Q: What chemical problem does this site on a thioredoxin family protein from Halomicrobium pose?

A: It mixes nonpolar side chains with polar groups and loop backbone, so a binder must cover greasy surface while replacing the hydrogen bonds it takes from water. All structures and binding outcomes here are computed, not measured.

Q: The target is MSVTLKDFYADWCGPCKTQDPILEELEEDWPDVDFEKVDVDEEQDVANEYQVRSLPTLVVENDDGVVERFVGVTQRDDLEEALQTAEA
The starting binder, 72 residues long, is DYLDIKFSEKENKILFIFRTIASNMVRYADDPKLYENQRQAFLDAKKKYSKEVPADRLEAIIMRALILVAQQ

Predicted complex (target, then binder):
Amino acid sequence: MSVTLKDFYADWCGPCKTQDPILEELEEDWPDVDFEKVDVDEEQDVANEYQVRSLPTLVVENDDGVVERFVGVTQRDDLEEALQTAEA
Amino acid sequence: DYLDIKFSEKENKILFIFRTIASNMVRYADDPKLYENQRQAFLDAKKKYSKEVPADRLEAIIMRALILVAQQ
Repeated sequence: MSVTLKDFYADWCGPCKTQDPILEELEEDWPDVDFEKVDVDEEQDVANEYQVRSLPTLVVENDDGVVERFVGVTQRDDLEEALQTAEA
Repeated sequence: DYLDIKFSEKENKILFIFRTIASNMVRYADDPKLYENQRQAFLDAKKKYSKEVPADRLEAIIMRALILVAQQ
């Protein structure tokens, strides 16, 4: 199963800065997951496709589609549960 | 009619930005640092886009953004 975590962010988004170190630590323990950053100011079509309304928005997806989405600053434990589900 | 205003593709991109910042202001209302950060982002966006669209259009965009946030 190919797993991606999409991080929808913008440079003006302070809460996204709070999210960044959580994702950086998570990435160290999940090297087979593709951590993709999506700048909503540059890729609004992608943000609209995923119905992004607030930032940050985090989407865990695999080959079968979206596994889970999180709106707002999301802690590591919730993200890890979604990643484990996406790999299964 | 004011409620039937249609926006161009450029204006819809600006609308997305204002709606998203406003939504964050609501989401982080109980966190003074994050709220203030997003309030400043709103003001900065107003300053930036006042140079790109007429004032009446920007006002309409901001009003639509606030309405959309109030409805979610």
How do they meet?

A: The binder's first helix runs past target Q44, W12 and the loop from R53 to L55. Its second helix meets target W12, G14 and P15. Each trial mutates the best binder so far, the template, and is compared with it.

Q: Tag the variant with Q to M at position 38: better, worse or tie?

A: Predicted better, so it becomes the template. In the second helix, Q38 hydrogen-bonds to the backbone of target W12 and lies against W12 and P15. Methionine gives up that bond and rests on target W12 and C13, while binder N24 also reaches W12. A flexible nonpolar chain plausibly suits this patch.

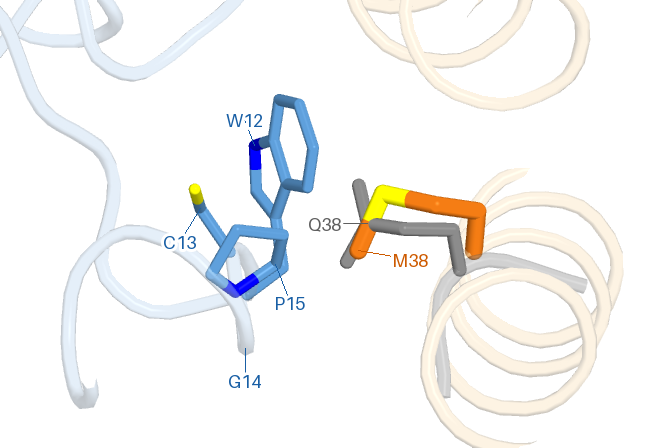
Q to M at position 38 beside target W12, C13 and P15, with the old side chain gray, the new one orange and target residues blue. Only one of the repeated predictions is pictured each time, with dashes for its possible hydrogen bonds; the text goes by what most predictions agree on, which may be fewer bonds.

Q: Tell me what M to W at position 38 does to predicted affinity.

A: Lowers it sharply. The contacts with target W12 and C13 give way to no reliable placement of the binder. The rigid indole may be too bulky.

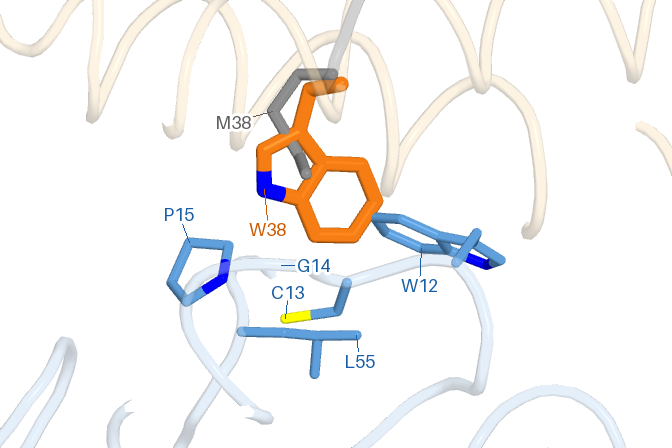
M to W at position 38, overlaid near target W12, C13 and P15.

Q: Which direction does predicted affinity move with F to H at position 16 plus Y to F at position 28?

A: Far downward, with no trustworthy pose. In the template, F16 lies against target V40, Q44, A47 and N48, and Y28 touches target P15 and bonds to the L55 backbone. Histidine is more polar and phenylalanine lacks the hydroxyl, so either could be responsible.

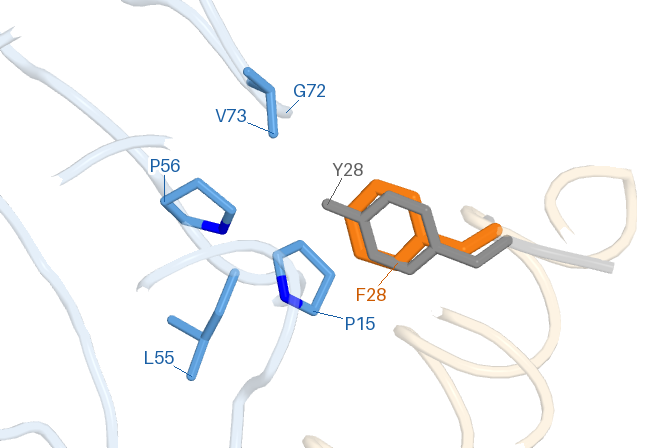
Y to F at position 28, overlaid near target P15 and L55.

Q: How would you tag I to A at position 17?

A: Predicted far worse. Both side chains only graze target D41 and Q44, so the contacts do not explain it.

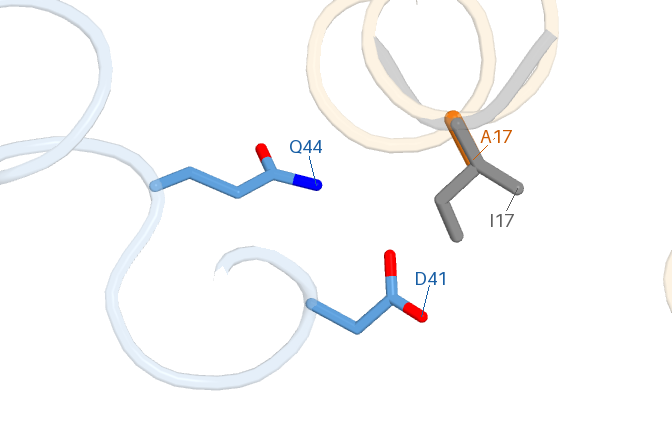
I to A at position 17 near target D41 and Q44.

Q: What does K to I at position 13 do to affinity?

A: Lowers it greatly in the prediction. Isoleucine still touches target Q44, but the hydrogen bond from the binder's backbone to Q44 disappears. The branched side chain may shift this end of the helix.

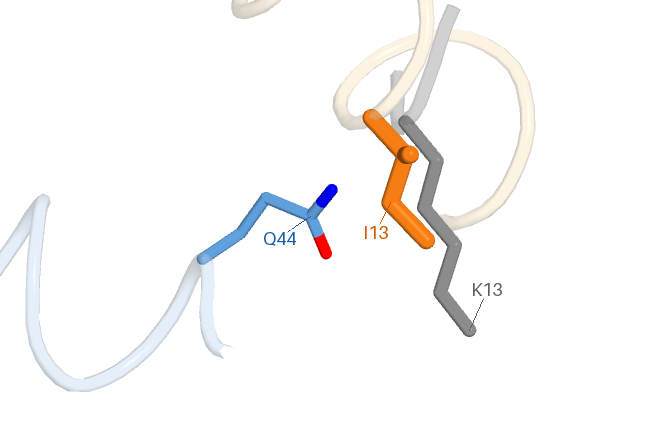
K to I at position 13 beside target Q44.

Q: Which way does predicted affinity go with S to D at position 23?

A: Downward. Serine bonds to the backbone of target R53, whereas aspartate bonds to target S54. Binder K13 loses its bond to Q44, and F16 leaves target Q44 and A47 for V52, R53 and L55. The larger, charged group seems to displace the first helix.

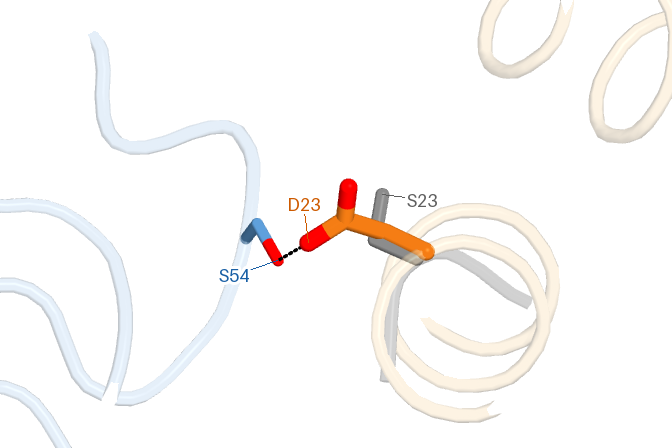
S to D at position 23, overlaid beside target S54.

Q: Tag the variant with A to M at position 41 and Q to M at position 72.

A: Predicted far worse. The positions keep touching target W12 and R53 respectively, but binder N37 loses its bond to the target G14 backbone. Crowding at W12 is possible, though neither mutation is tested alone.

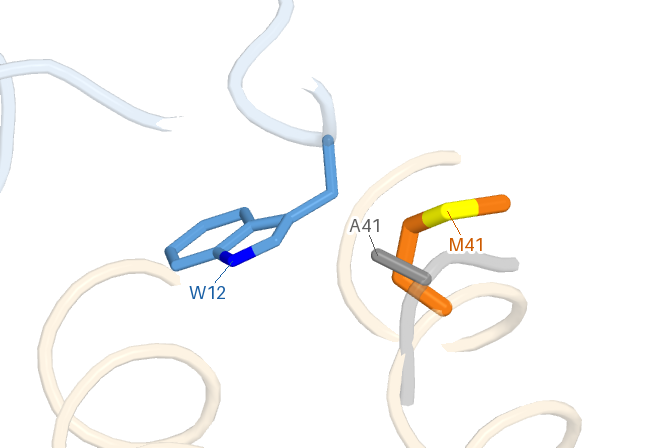
A to M at position 41 beside target W12.

Q: Tell me what N to K at position 24 does to predicted affinity.

A: Lowers it steeply, leaving the pose uncertain. N24 sits against target W12 and L55 and bonds to the L55 backbone. A long, charged chain probably fits poorly where a compact amide does both jobs.

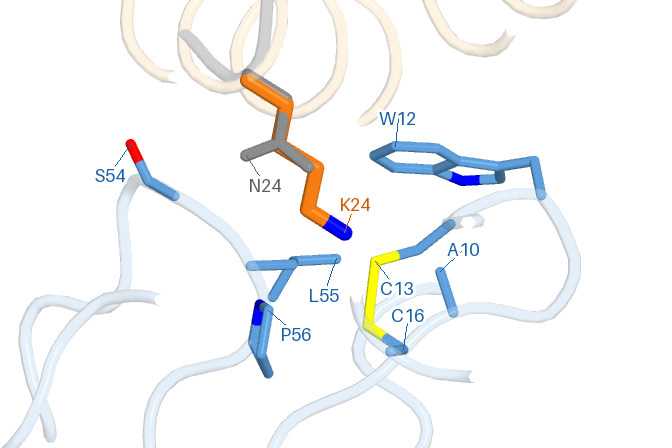
N to K at position 24, overlaid near target W12, S54 and L55.

Q: Where does predicted affinity move with I to V at position 21 and R to L at position 27?

A: Far downward, and no dependable pose emerges. I21 covers target W12, and R27 touches target V71 and bonds to its backbone. Valine has less reach and leucine's side chain cannot hydrogen-bond, but their effects cannot be separated.

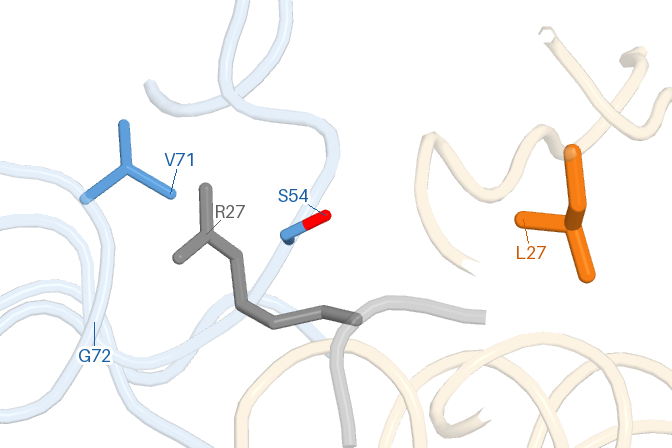
R to L at position 27, overlaid near target S54 and V71.

Q: Better, worse or tie for N to P at position 12?

A: Far worse, by prediction. Either residue only brushes target Q44, yet binder N24 loses contact with target W12, and M38 with target C13. Proline lacks a backbone NH and may distort the first helix.

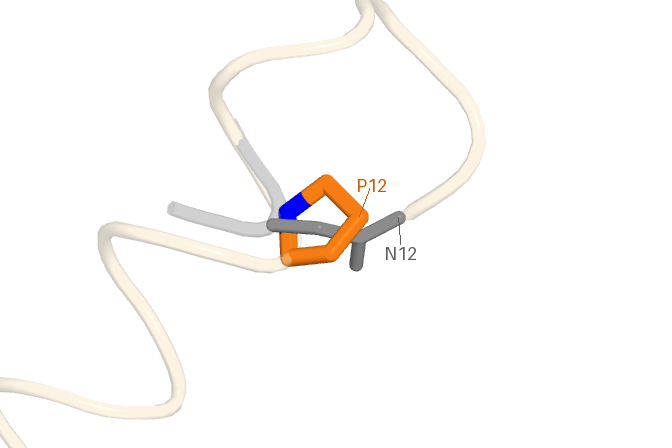
N to P at position 12, with no target residue close enough to draw.

Q: What do K to L at position 13 and S to R at position 23 do to predicted affinity?

A: Lower it sharply, with no settled pose. In the template, these positions bond to target Q44 and the R53 backbone respectively. Arginine would bring bulk and positive charge beside R53, though leucine may share the blame.

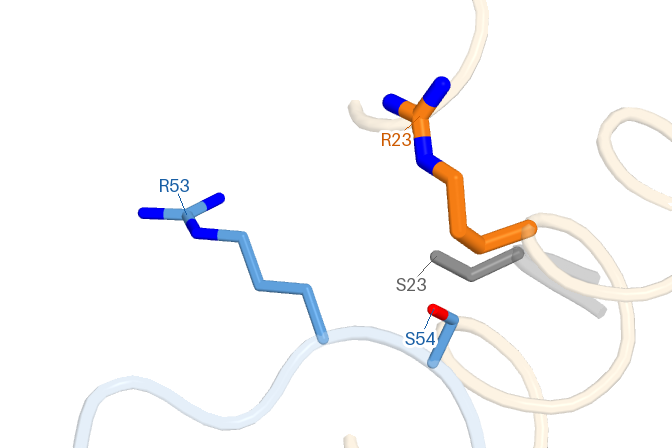
S to R at position 23 near target R53 and S54.

Q: Which direction does predicted affinity take with N to H at position 37?

A: Downward. Asparagine bonds to the backbone of target G14, while histidine finds no lasting contact, and binder M38 slips off target C13. The ring may fit this edge poorly.

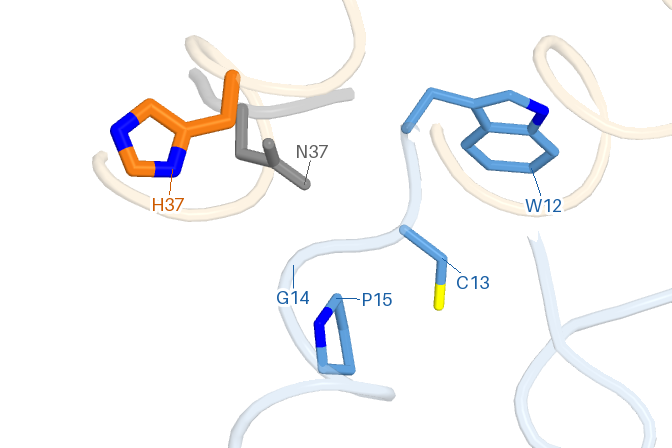
N to H at position 37 near target G14 and P15.

Q: Tag the variant with M to E at position 38.

A: Predicted worse. Glutamate leaves target W12 and C13 for P15, and the pose shifts: binder K13 and F16 lose their hold on target Q44, as F16 moves toward W12, V52 and R53. A charge is probably costly on this nonpolar patch.

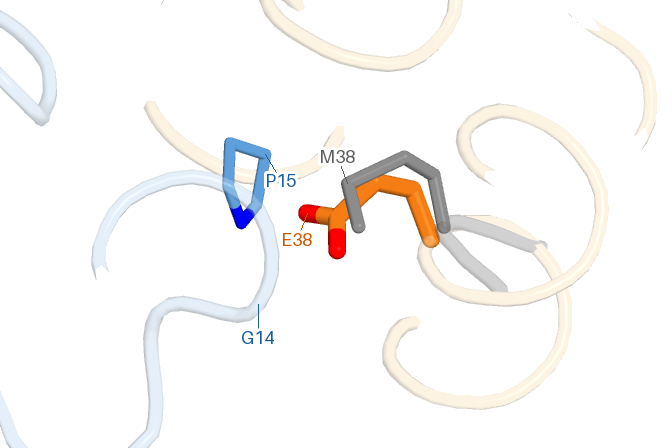
M to E at position 38, overlaid near target G14 and P15.

Q: Tell me what L to H at position 34 does to predicted affinity.

A: Raises it, and this becomes the template. Histidine rests on target P15 as leucine does, and binder I17 now touches target D41. A polar ring may suit the interface's rim, but the contacts explain little.

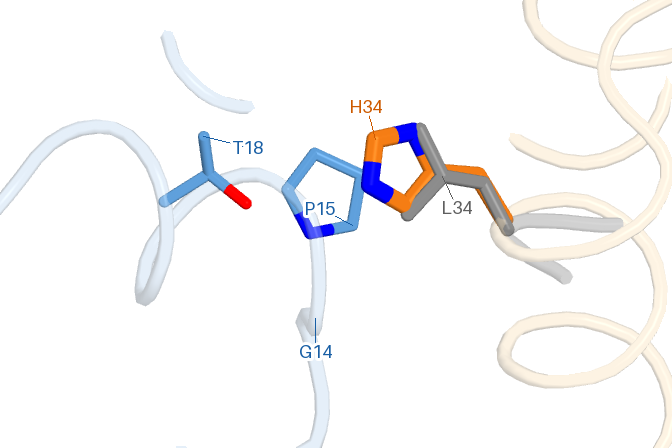
L to H at position 34 near target P15 and T18.

Q: Which way does predicted affinity move with R to L at position 19 and N to L at position 37?

A: Far downward. L19 removes a like-charge pairing with target R53, but also the packing against it. L37 loses asparagine's bonds to the target W12 and G14 backbone. Either loss may matter, and a new bond from binder H34 to target T18 does not compensate.

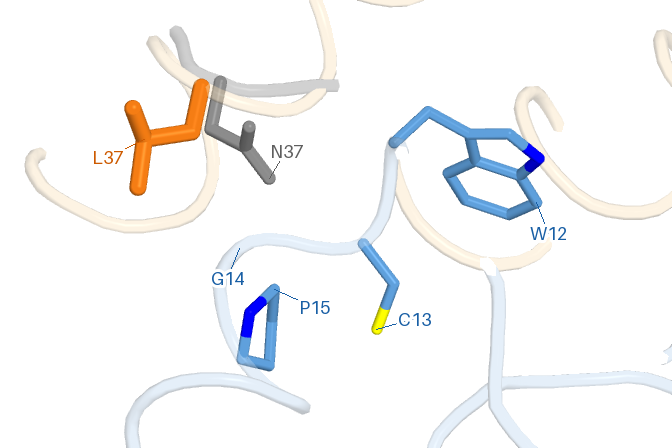
N to L at position 37 near target W12 and G14.

Q: What tag goes to M to Q at position 38?

A: A predicted tie, so M38 stays. Glutamine regains its bond to the target W12 backbone and trades C13 for P15. Binder N37 loses its own bond to W12, while H34 gains one to target T18. Methionine's earlier advantage seems to depend on its neighbours.

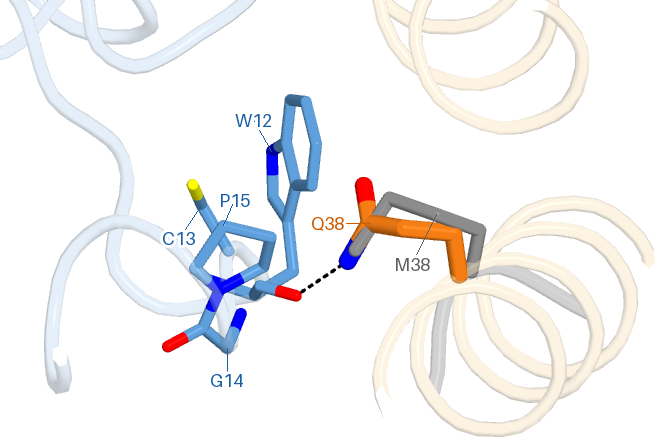
M to Q at position 38 beside target W12, C13 and P15.

Q: What does N to E at position 24 do to predicted affinity?

A: Lowers it greatly. Glutamate keeps the bond to the target L55 backbone and adds one to S54, and binder K13 gains a salt bridge with target D45. However, K13 loses its bond to Q44, and R27 its bond to target V71. As with lysine, extra length and charge seem disruptive here.

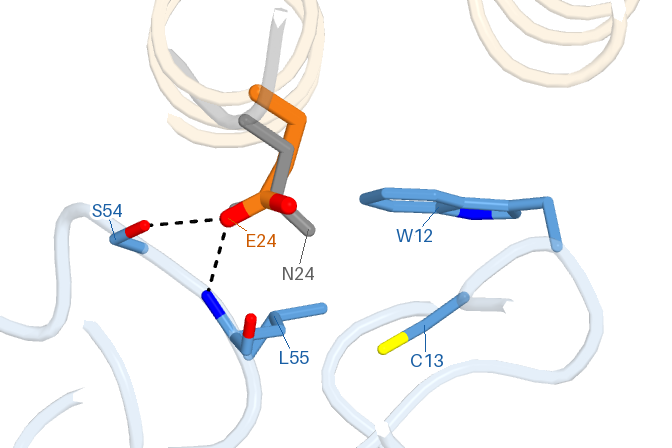
N to E at position 24 beside target W12, S54 and L55.

Q: Which direction does predicted affinity move with T to I at position 20 and N to S at position 37?

A: Upward, and both carry forward. Isoleucine keeps threonine's contacts with target W12 and L55 and extends to V52 and R53. Serine gives up asparagine's backbone bonds and only skims target G14 and P15. Binder I17 reaches W12, and N24 and R27 bond to target S54. Fuller nonpolar packing is a plausible cause, but neither mutation is isolated.

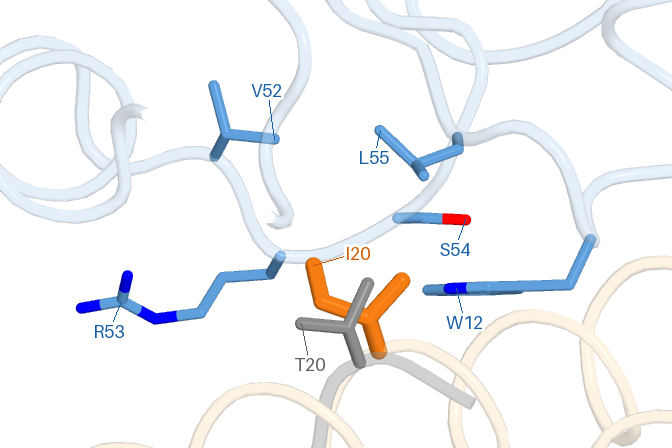
T to I at position 20 among target W12, V52, R53 and L55.

Q: Which design comes out best overall?

A: That one, carrying I20, H34, S37 and M38. It is predicted to bind far better than the start, with a confidently modelled interface.

Its sequence is DYLDIKFSEKENKILFIFRIIASNMVRYADDPKHYESMRQAFLDAKKKYSKEVPADRLEAIIMRALILVAQQ

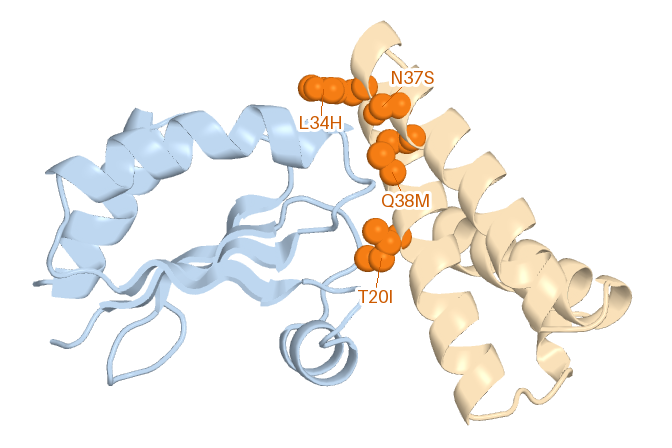
The final complex, with the target pale blue, the binder pale orange and side chains that differ from the start as orange spheres.

Q: What does this target want from a binder?

A: The predictions favor nonpolar cover for target W12, supplied by binder I17, I20, I21, M38 and a small A41, although glutamine can also serve at 38. Binder F16 lies on the patch around target V40 and A47, K13 holds target Q44, and H34 meets target P15 and T18. The target's loop backbone is matched by polar partners: compact S23 and N24, with R27 and Y28 alongside.

The predictions disfavor charge at 23 and 24, tryptophan or glutamate at 38, histidine at 37, isoleucine at 13, alanine at 17 and proline at 12. They also warn against gaining a local hydrogen bond while losing the binder's hold elsewhere.